# Substitutions in a nanobody designed against an antibiotic biosynthesis monooxygenase

The target is an antibiotic biosynthesis monooxygenase from Bacteroidota.

Target sequence: MMRKIKIAKTGLAFPILILTVQTLVSCTKPAVQMESHQKVRLAKLIIDSTQLETYQAMLKEEIEASMRLEPGVMTLYAVAEKDNPAHITILEIYASEDAYKIHLQTPHFIKYKTGTKDMVKSLELVETIPLIPDMKIK

Starting nanobody, numbered sequentially along the chain: DVQLQASGGGSVQAGGSLRLSCVASQNIDDFYGLGWYRQVPGSQRERVALIFEVGTFYAGSVEGRFTISRDNAKNSIYLQMNNLKPEDSAVYYCRAMDYYDYWGQGTQVTVSS

A model of the two together, with the target as the first chain:
């Protein structure tokens, strides 16, 4: 049964249209902001070149343990500059800030942190925004 | 567990100077990088000055006017800000890096023309 509401209120139809605009205004942040729970950053390191082989072995052990044991570590992807291999960048993706805090408490991370203490000459943490938030690393 | 307390902000006329301080709750020798960042409402934080064992970094907009320094005995880092401009107005944050992300709460700098 059709309602008589359409008869009287062609002007009242504008209030209904305004409600549609109100719904649009109440629209929350895009899905990228849901991804704000993920922690995504670059770690940029300069390593003592005389200890680079030892550092890389310790980094490998830490990353492999993290990826195997911690579901909250989405990736730790480490690269060295080809012509300057003491310069290392790690793309870090954690499922959340809590996952990151858990990672920092693990025995494999602590072993890496303490064992590489005198090998790291600098560390810069670079805050990042994912350009393609739902992209998986195959 | 690491606390960073930034201070020394305030209002100053263009061409003036300010010195920001940041006191850490632990020995700053334990960090691989220390620095100052700033943020204007509605924008992202930008790097201002960083200090590492291997050297320093300054944003191009502040180079020659700002100087970062550290005092290990006082567990402090500083930002000496000279020849201030209205575009330097921001909240300034100190940061310490040792794989962990430690930030101070910030100190407001306002430069009037």
């Amino acid at each position: 049964m059709m309602r008589k509401i359409k008869i009287a209120k062609t002007g009242l139809a504008f209030p209904i249209l305004i409600l549609t605009v109100q719904t649009l205004v109440s629209c929350t942040k895009p899905a990228v902001q849901m991804e704000s729970h993920q922690k995504v950053r670059l770690a940029k390191l300069i390593i003592d070149s005389t200890q680079l082989e030892t550092y890389q072995a310790m980094l490998k052990e830490e990353i492999e343990a993290s990826m195997r044991l911690e579901p909250g570590v989405m990736t730790l992807y480490a690269v060295a500059e080809k012509d300057n291999p003491a310069h290392i960048t790690i793309l870090e993706i954690y499922a959340s800030e809590d996952a990151y805090k858990i990672h920092l408490q693990t025995p494999h991370f602590i072993k890496y942190k303490t064992g590489t203490k005198d090998m790291v000459k600098s560390l810069e943490l670079v805050e990042t925004i994912p350009l393609i938030p739902d992209m998986k690393i195959k | 567990d690491v606390q960073l307390q930034a201070s020394g902000g305030g209002s100053v006329q263009a061409g003036g100077s300010l010195r920001l301080s940041c006191v850490a709750s632990q020995n700053i020798d334990d960090f691989y990088g220390l620095g100052w960042y700033r943020q204007v409402p509605g924008s992202q934080r930008e790097r201002v000055a960083l200090i590492f064992e291997v050297g320093t970094f300054y944003a191009g907009s502040v180079e020659g006017r700002f100087t970062i320094s550290r005092d290990n005995a006082k567990n402090s880092i500083y930002l000496q800000m000279n020849n201030l401009k209205p575009e330097d107005s921001a909240v300034y944050y100190c940061r310490a890096m040792d794989y962990y992300d430690y930030w101070g709460q910030g100190t407001q700098v306002t430069v009037s023309s």

All structures and outcomes come from comparing computed models of the interface, and none is measured.

## Y99L

The first candidate replaces Y99 in the binder's CDR3. This tyrosine lies against target F109, Y112, K113 and L123, hydrogen-bonds to Y112, and bonds through its backbone to target R41 and Y100. The variant's predicted binding falls far short of the reference, the best design so far, which here is the starting nanobody. No reliable binding arrangement emerges, suggesting that leucine is too small to replace the ring.

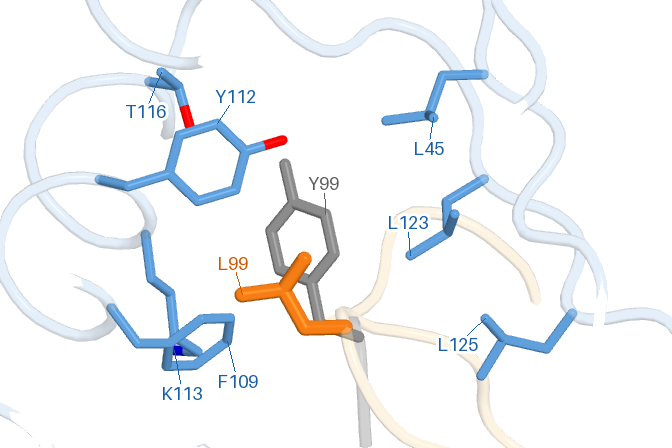
Y99L is overlaid on the reference pose, with the old side chain gray, the new one orange, and target residues including F109, Y112 and L123 blue. Each close-up shows one of several predicted models, with close polar atoms joined by dashes; a bond that most other predictions lack is treated as absent in the text.

## G33F

Binder G33, in CDR1, only grazes target L123. G33F leaves the modelled hold on the target much looser, and the nanobody cannot be placed with confidence. There is probably no room for a ring where glycine has only a hydrogen, and G33 stays.

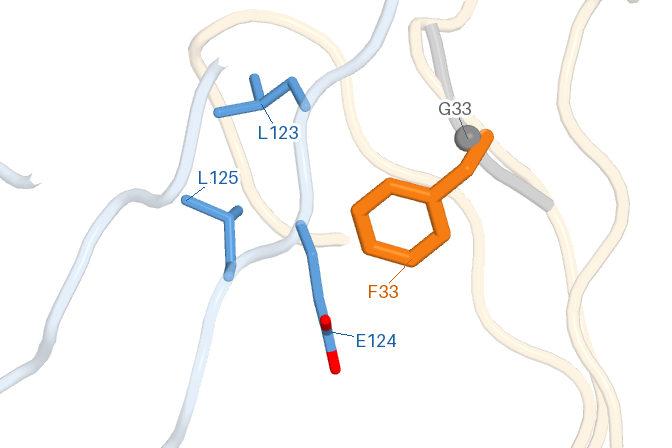
G33F is superimposed on the reference pose beside target L123, E124 and L125.

## Y99W

Tryptophan now replaces the binder tyrosine that meets target F109, Y112, K113 and L123. For Y99W, the model expects binding to rise sharply, and this candidate becomes the reference. W99 loses the hydrogen bond to target Y112 but keeps the other contacts and also reaches target A43 and L45. The larger ring appears to fill a hydrophobic pocket between helix and strands more completely.

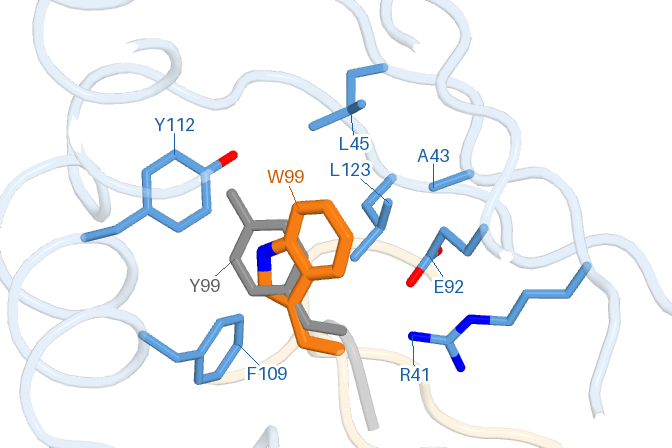
Y99W is shown among target A43, L45, F109, Y112 and L123.

## D98L

Binder D98, in CDR3, forms a salt bridge with K113 on a target helix. Following D98L, the nanobody is predicted to bind far less tightly, so aspartate is retained. The model finds no dependable pose. Leucine is similar in shape but uncharged, which points to the loss of the ion pair as the cause.

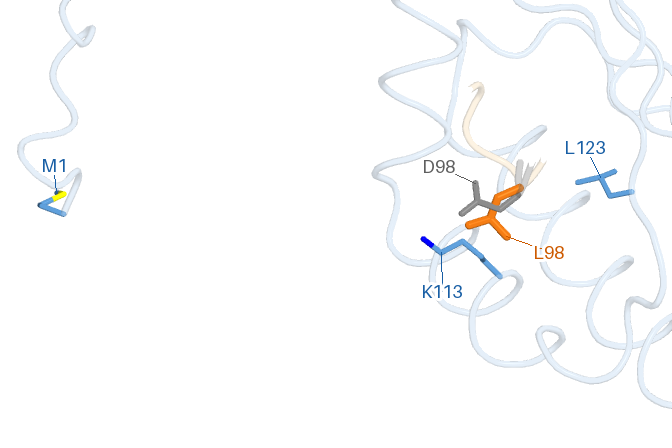
D98L is shown with target M1, K113 and L123.

## D98P

This candidate exchanges the same aspartate, the partner of target K113, for proline. In the D98P variant, computed recognition of the target is much poorer, and its position is uncertain. Proline cannot form the salt bridge either, and it may also distort the loop just before binder W99.

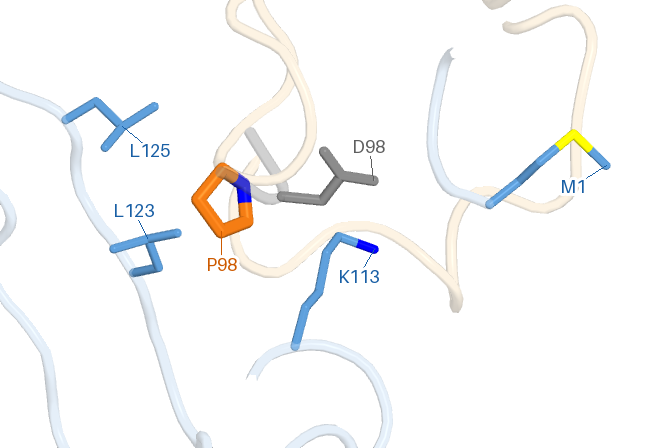
D98P is laid over the reference pose near target K113, L123 and L125.

## R95Y/Y100Q

In CDR3, binder R95 rests against target L125 and binder Y100 against target L104, each hydrogen-bonding to its partner's backbone. Together, the substitutions are predicted to destabilize the complex severely, and neither is kept. With no trustworthy pose to inspect, the loss could reflect disruption at either site or both.

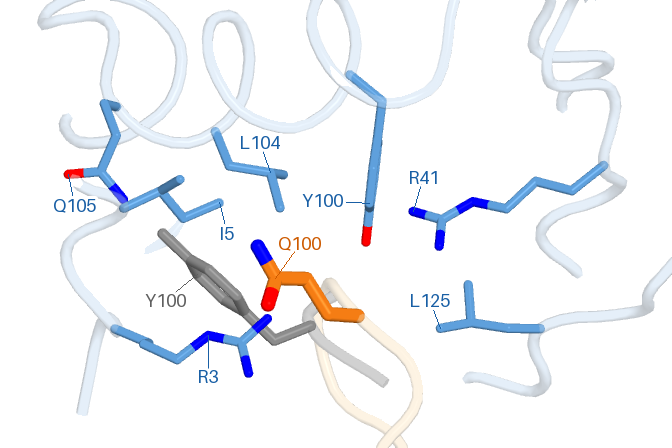
The Y100Q half of the pair is overlaid on the reference pose near target Y100, L104 and Q105.

## R95W

Here binder R95, which touches target L125 and bonds to its backbone, is changed alone. The R95W variant greatly underperforms the reference in predicted binding and has no well-defined placement. A rigid indole probably cannot reach the strand's backbone as the long, flexible arginine does.

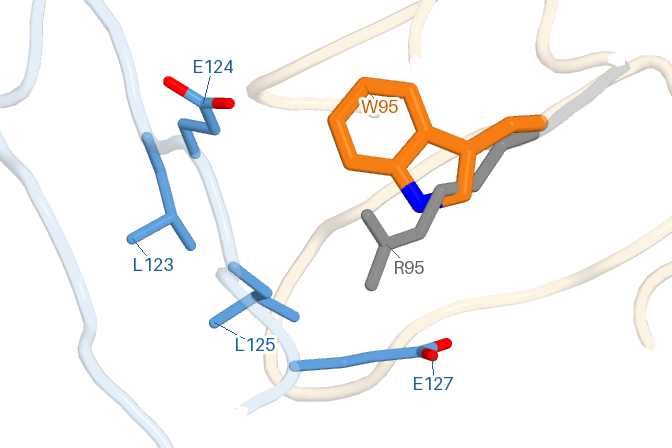
R95W is superimposed on the reference pose alongside target E124, L125 and E127.

## Y32L/E53D

Binder Y32, in CDR1, contacts target K117, V120, S122 and L123, while binder E53, in CDR2, forms a salt bridge with target K121. Y32L/E53D leaves the predicted hold on the target tighter, and both substitutions enter the reference.

L32 keeps the contacts with target V120 and L123 and gains a main-chain hydrogen bond with L123. D53 scarcely reaches target K121, and binder V54 loses contact with target I46. The smaller leucine may let the two backbones approach, although neither substitution can be credited separately.

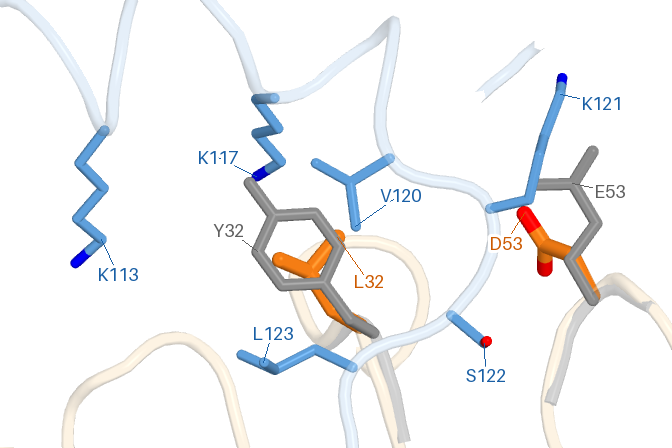
Y32L/E53D is shown with target K117, V120, K121, S122 and L123.

## W99V

Binder W99 occupies the pocket lined by target A43, L45, F109, Y112, K113 and L123. For W99V, the model expects binding to fall steeply, and it settles on no convincing arrangement. Like leucine, valine presumably leaves much of the pocket empty, so tryptophan remains.

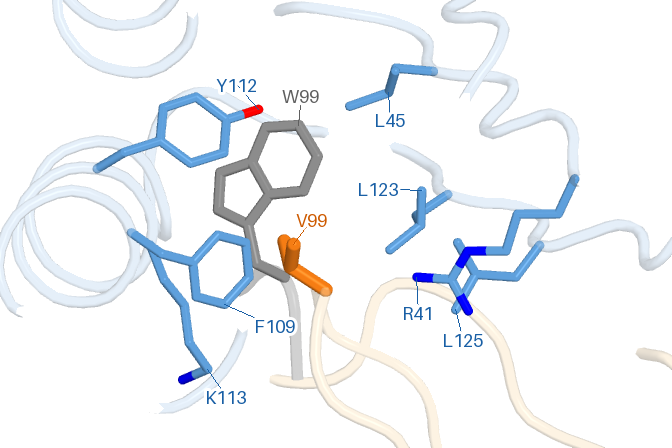
W99V is shown amid target L45, F109, Y112 and L123.

## F52I

Binder F52, in CDR2, lies across S122 and E124 of a target strand. Following F52I, the nanobody is expected to bind much less tightly, and the reference is unchanged. No reliable pose is available to explain this. Isoleucine may give up the flat ring contact while offering nothing to these polar residues.

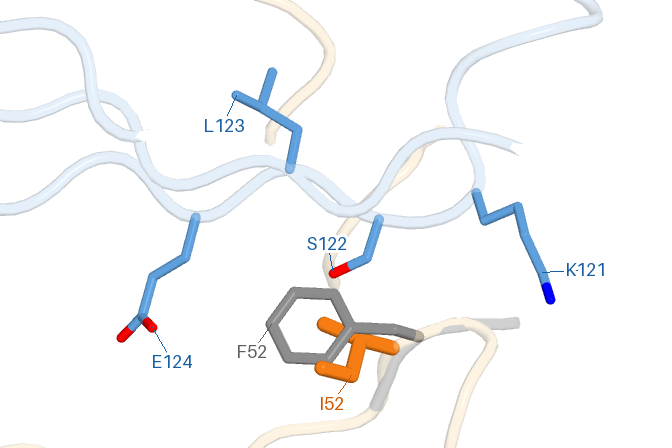
F52I is shown beside target K121 through E124.

## L32F/R95K

Binder L32 touches target V120 and L123 and pairs with the L123 backbone. Binder R95 contacts target L125 and, in this reference, forms a salt bridge with E127. In the L32F/R95K variant, predicted recognition is far poorer.

F32 preserves leucine's contacts and adds target K117. K95 keeps the hydrogen bond to the L125 backbone but loses the packing and the salt bridge. Lysine therefore seems the likelier cause, though it is not tested alone.

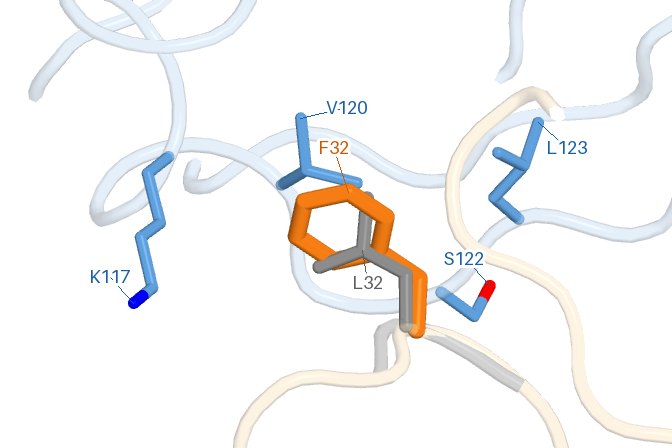
The L32F half of the pair is shown with target K117, V120 and L123.

## D98A/W99Y

This candidate removes the binder charge facing target K113 and returns tyrosine to the pocket, where tryptophan reaches target A43 and L45. The computed outcome is a strongly destabilized complex with no dependable geometry. Earlier single substitutions favor both aspartate and tryptophan, so both changes plausibly contribute.

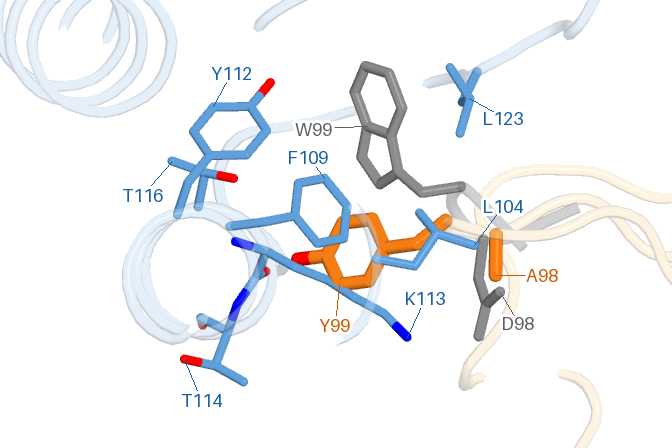
D98A/W99Y is laid over the reference pose near target F109, Y112 and K113.

## Y100F/D101V

Binder Y100 leans on target L104, and its CDR3 neighbor D101 touches target L125 while lying close to the like-charged E127. The variant's modelled binding falls far below that of the reference.

F100 and V101 keep the same packing partners, while contact with target L125 shifts from binder R95 to W99. These small changes do not explain so large a loss. Removing an apparent charge repulsion does not guarantee a gain.

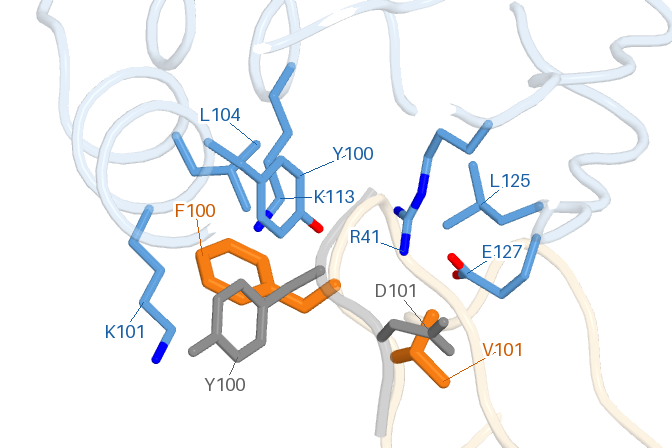
Y100F/D101V is shown with target R41, L104, L125 and E127.

## R95Q/D98Q

Binder R95 and D98 form salt bridges with target E127 and K113, respectively. R95Q/D98Q leaves the predicted grip much looser, and the docking becomes uncertain. Glutamine can form hydrogen bonds but has no charge, so polarity alone seems insufficient at one or both positions.

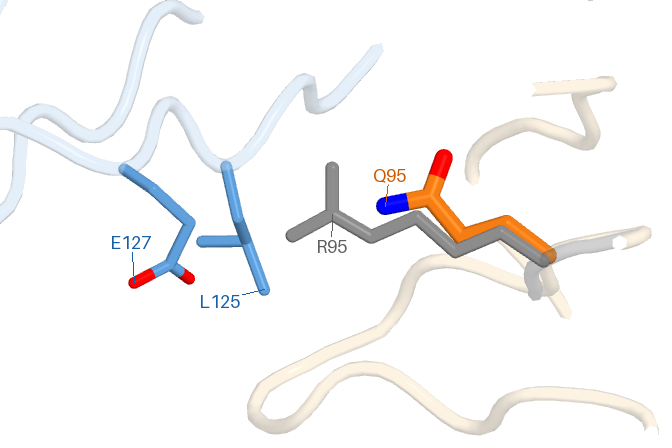
The R95Q half of the pair is overlaid on the reference pose by target L125 and E127.

## F52T

Threonine replaces the binder phenylalanine that covers target S122 and E124. For F52T, the model expects binding to rise, and the candidate becomes the reference.

T52 touches target S122 and hydrogen-bonds to it. Nearby, binder D53 gains packing and a main-chain hydrogen bond with target K121, and binder V54 regains target I46. Since the similarly branched isoleucine fares poorly, threonine's hydroxyl or smaller size probably helps CDR2 settle against the strand.

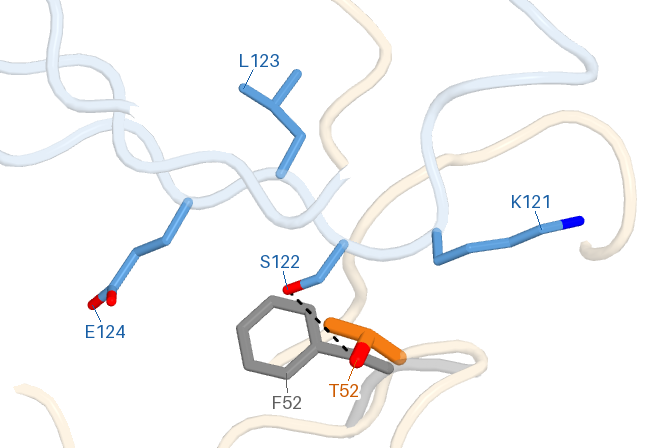
F52T is shown next to target K121 through E124.

## M97A/W99F

In CDR3, binder M97 lies along target E124 and L125, while W99 fills the pocket as far as target A43 and L45. Following M97A/W99F, the nanobody is predicted to bind far less tightly.

A97 only brushes target L123 and L125. F99 picks up target V120 but loses A43, L45, F109, L125 and the backbone hydrogen bond to target Y100. Binder D30 also trades its salt bridge with target K117 for a backbone hydrogen bond. Reduced packing at either substituted position could account for the decline.

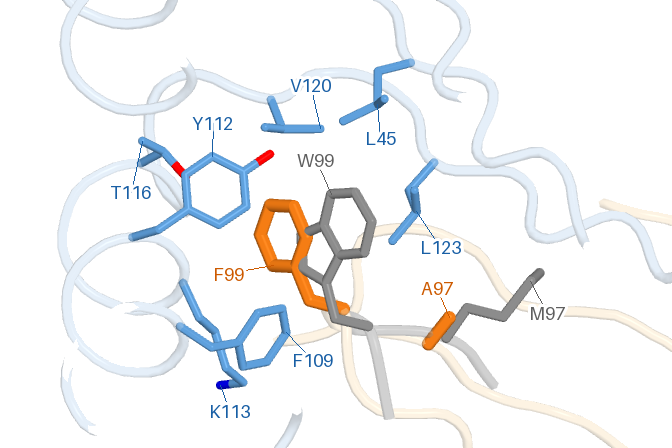
M97A/W99F is shown with target L45, F109, Y112, V120 and L123.

## L32Y/D98W

Binder L32 sits against target V120 and L123, and binder D98 pairs with target K113. In the L32Y/D98W variant, computed recognition is much poorer, so neither substitution is adopted.

Y32 retains leucine's contacts and bonds to the backbone of target K117, but W98 loses K113. Elsewhere, binder W99 no longer reaches target A43 and L45, and binder T52 loses its hydrogen bond to target S122. A new salt bridge from binder D101 to target R41 does not compensate. The other results at position 98 suggest, without proving, that D98W is mainly responsible.

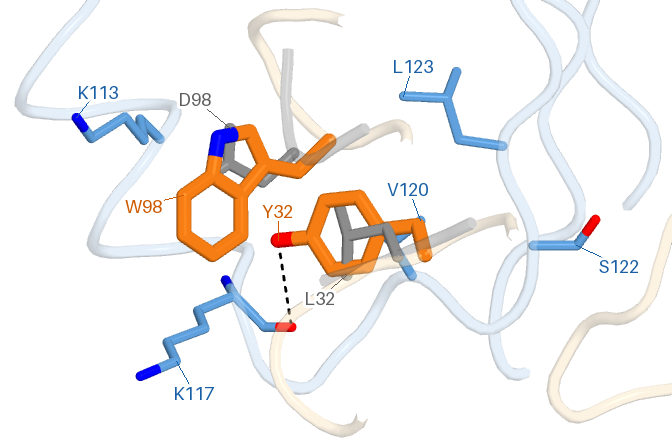
L32Y/D98W is shown with target K113, K117, V120 and L123.

## Y32L/F52T/E53D/Y99W

The best design overall is the F52T candidate, which also carries Y99W and Y32L/E53D. Its interface is modelled with confidence, and its predicted binding is far better than that of the starting nanobody.

Final sequence: DVQLQASGGGSVQAGGSLRLSCVASQNIDDFLGLGWYRQVPGSQRERVALITDVGTFYAGSVEGRFTISRDNAKNSIYLQMNNLKPEDSAVYYCRAMDWYDYWGQGTQVTVSS

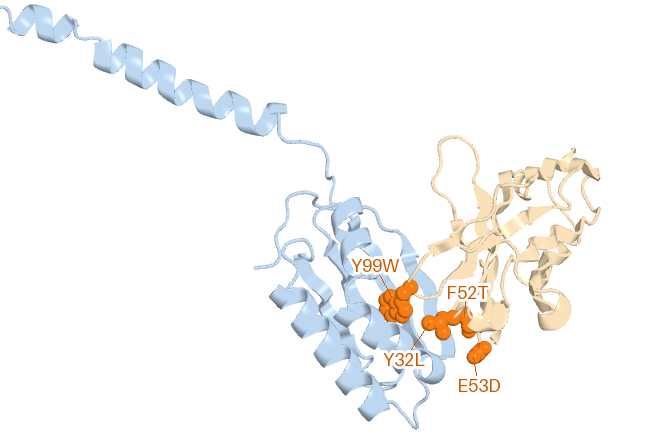
The final complex shows the target in pale blue and the binder in pale orange, with the Y32L/F52T/E53D/Y99W side chains as orange spheres.

The predictions favor a binder that anchors CDR3 in the pocket formed by target A43, L45, F109, Y112 and L123. Tryptophan at binder position 99 suits it best among the residues tried. Charged residues flank this anchor, with binder D98 facing target K113 and binder R95 engaging target L125 and E127. Binder M97, Y100 and D101 are worth retaining, although the evidence for them comes only from paired substitutions.

Along target V120 to E124, the models prefer compact side chains, which appear to permit backbone pairing: glycine at binder position 33, the small, polar threonine at 52, and leucine at 32 together with aspartate at 53. They disfavor aliphatic residues at 99, loss of the acid at 98, replacement of arginine at 95, a bulky ring at 33 and isoleucine at 52.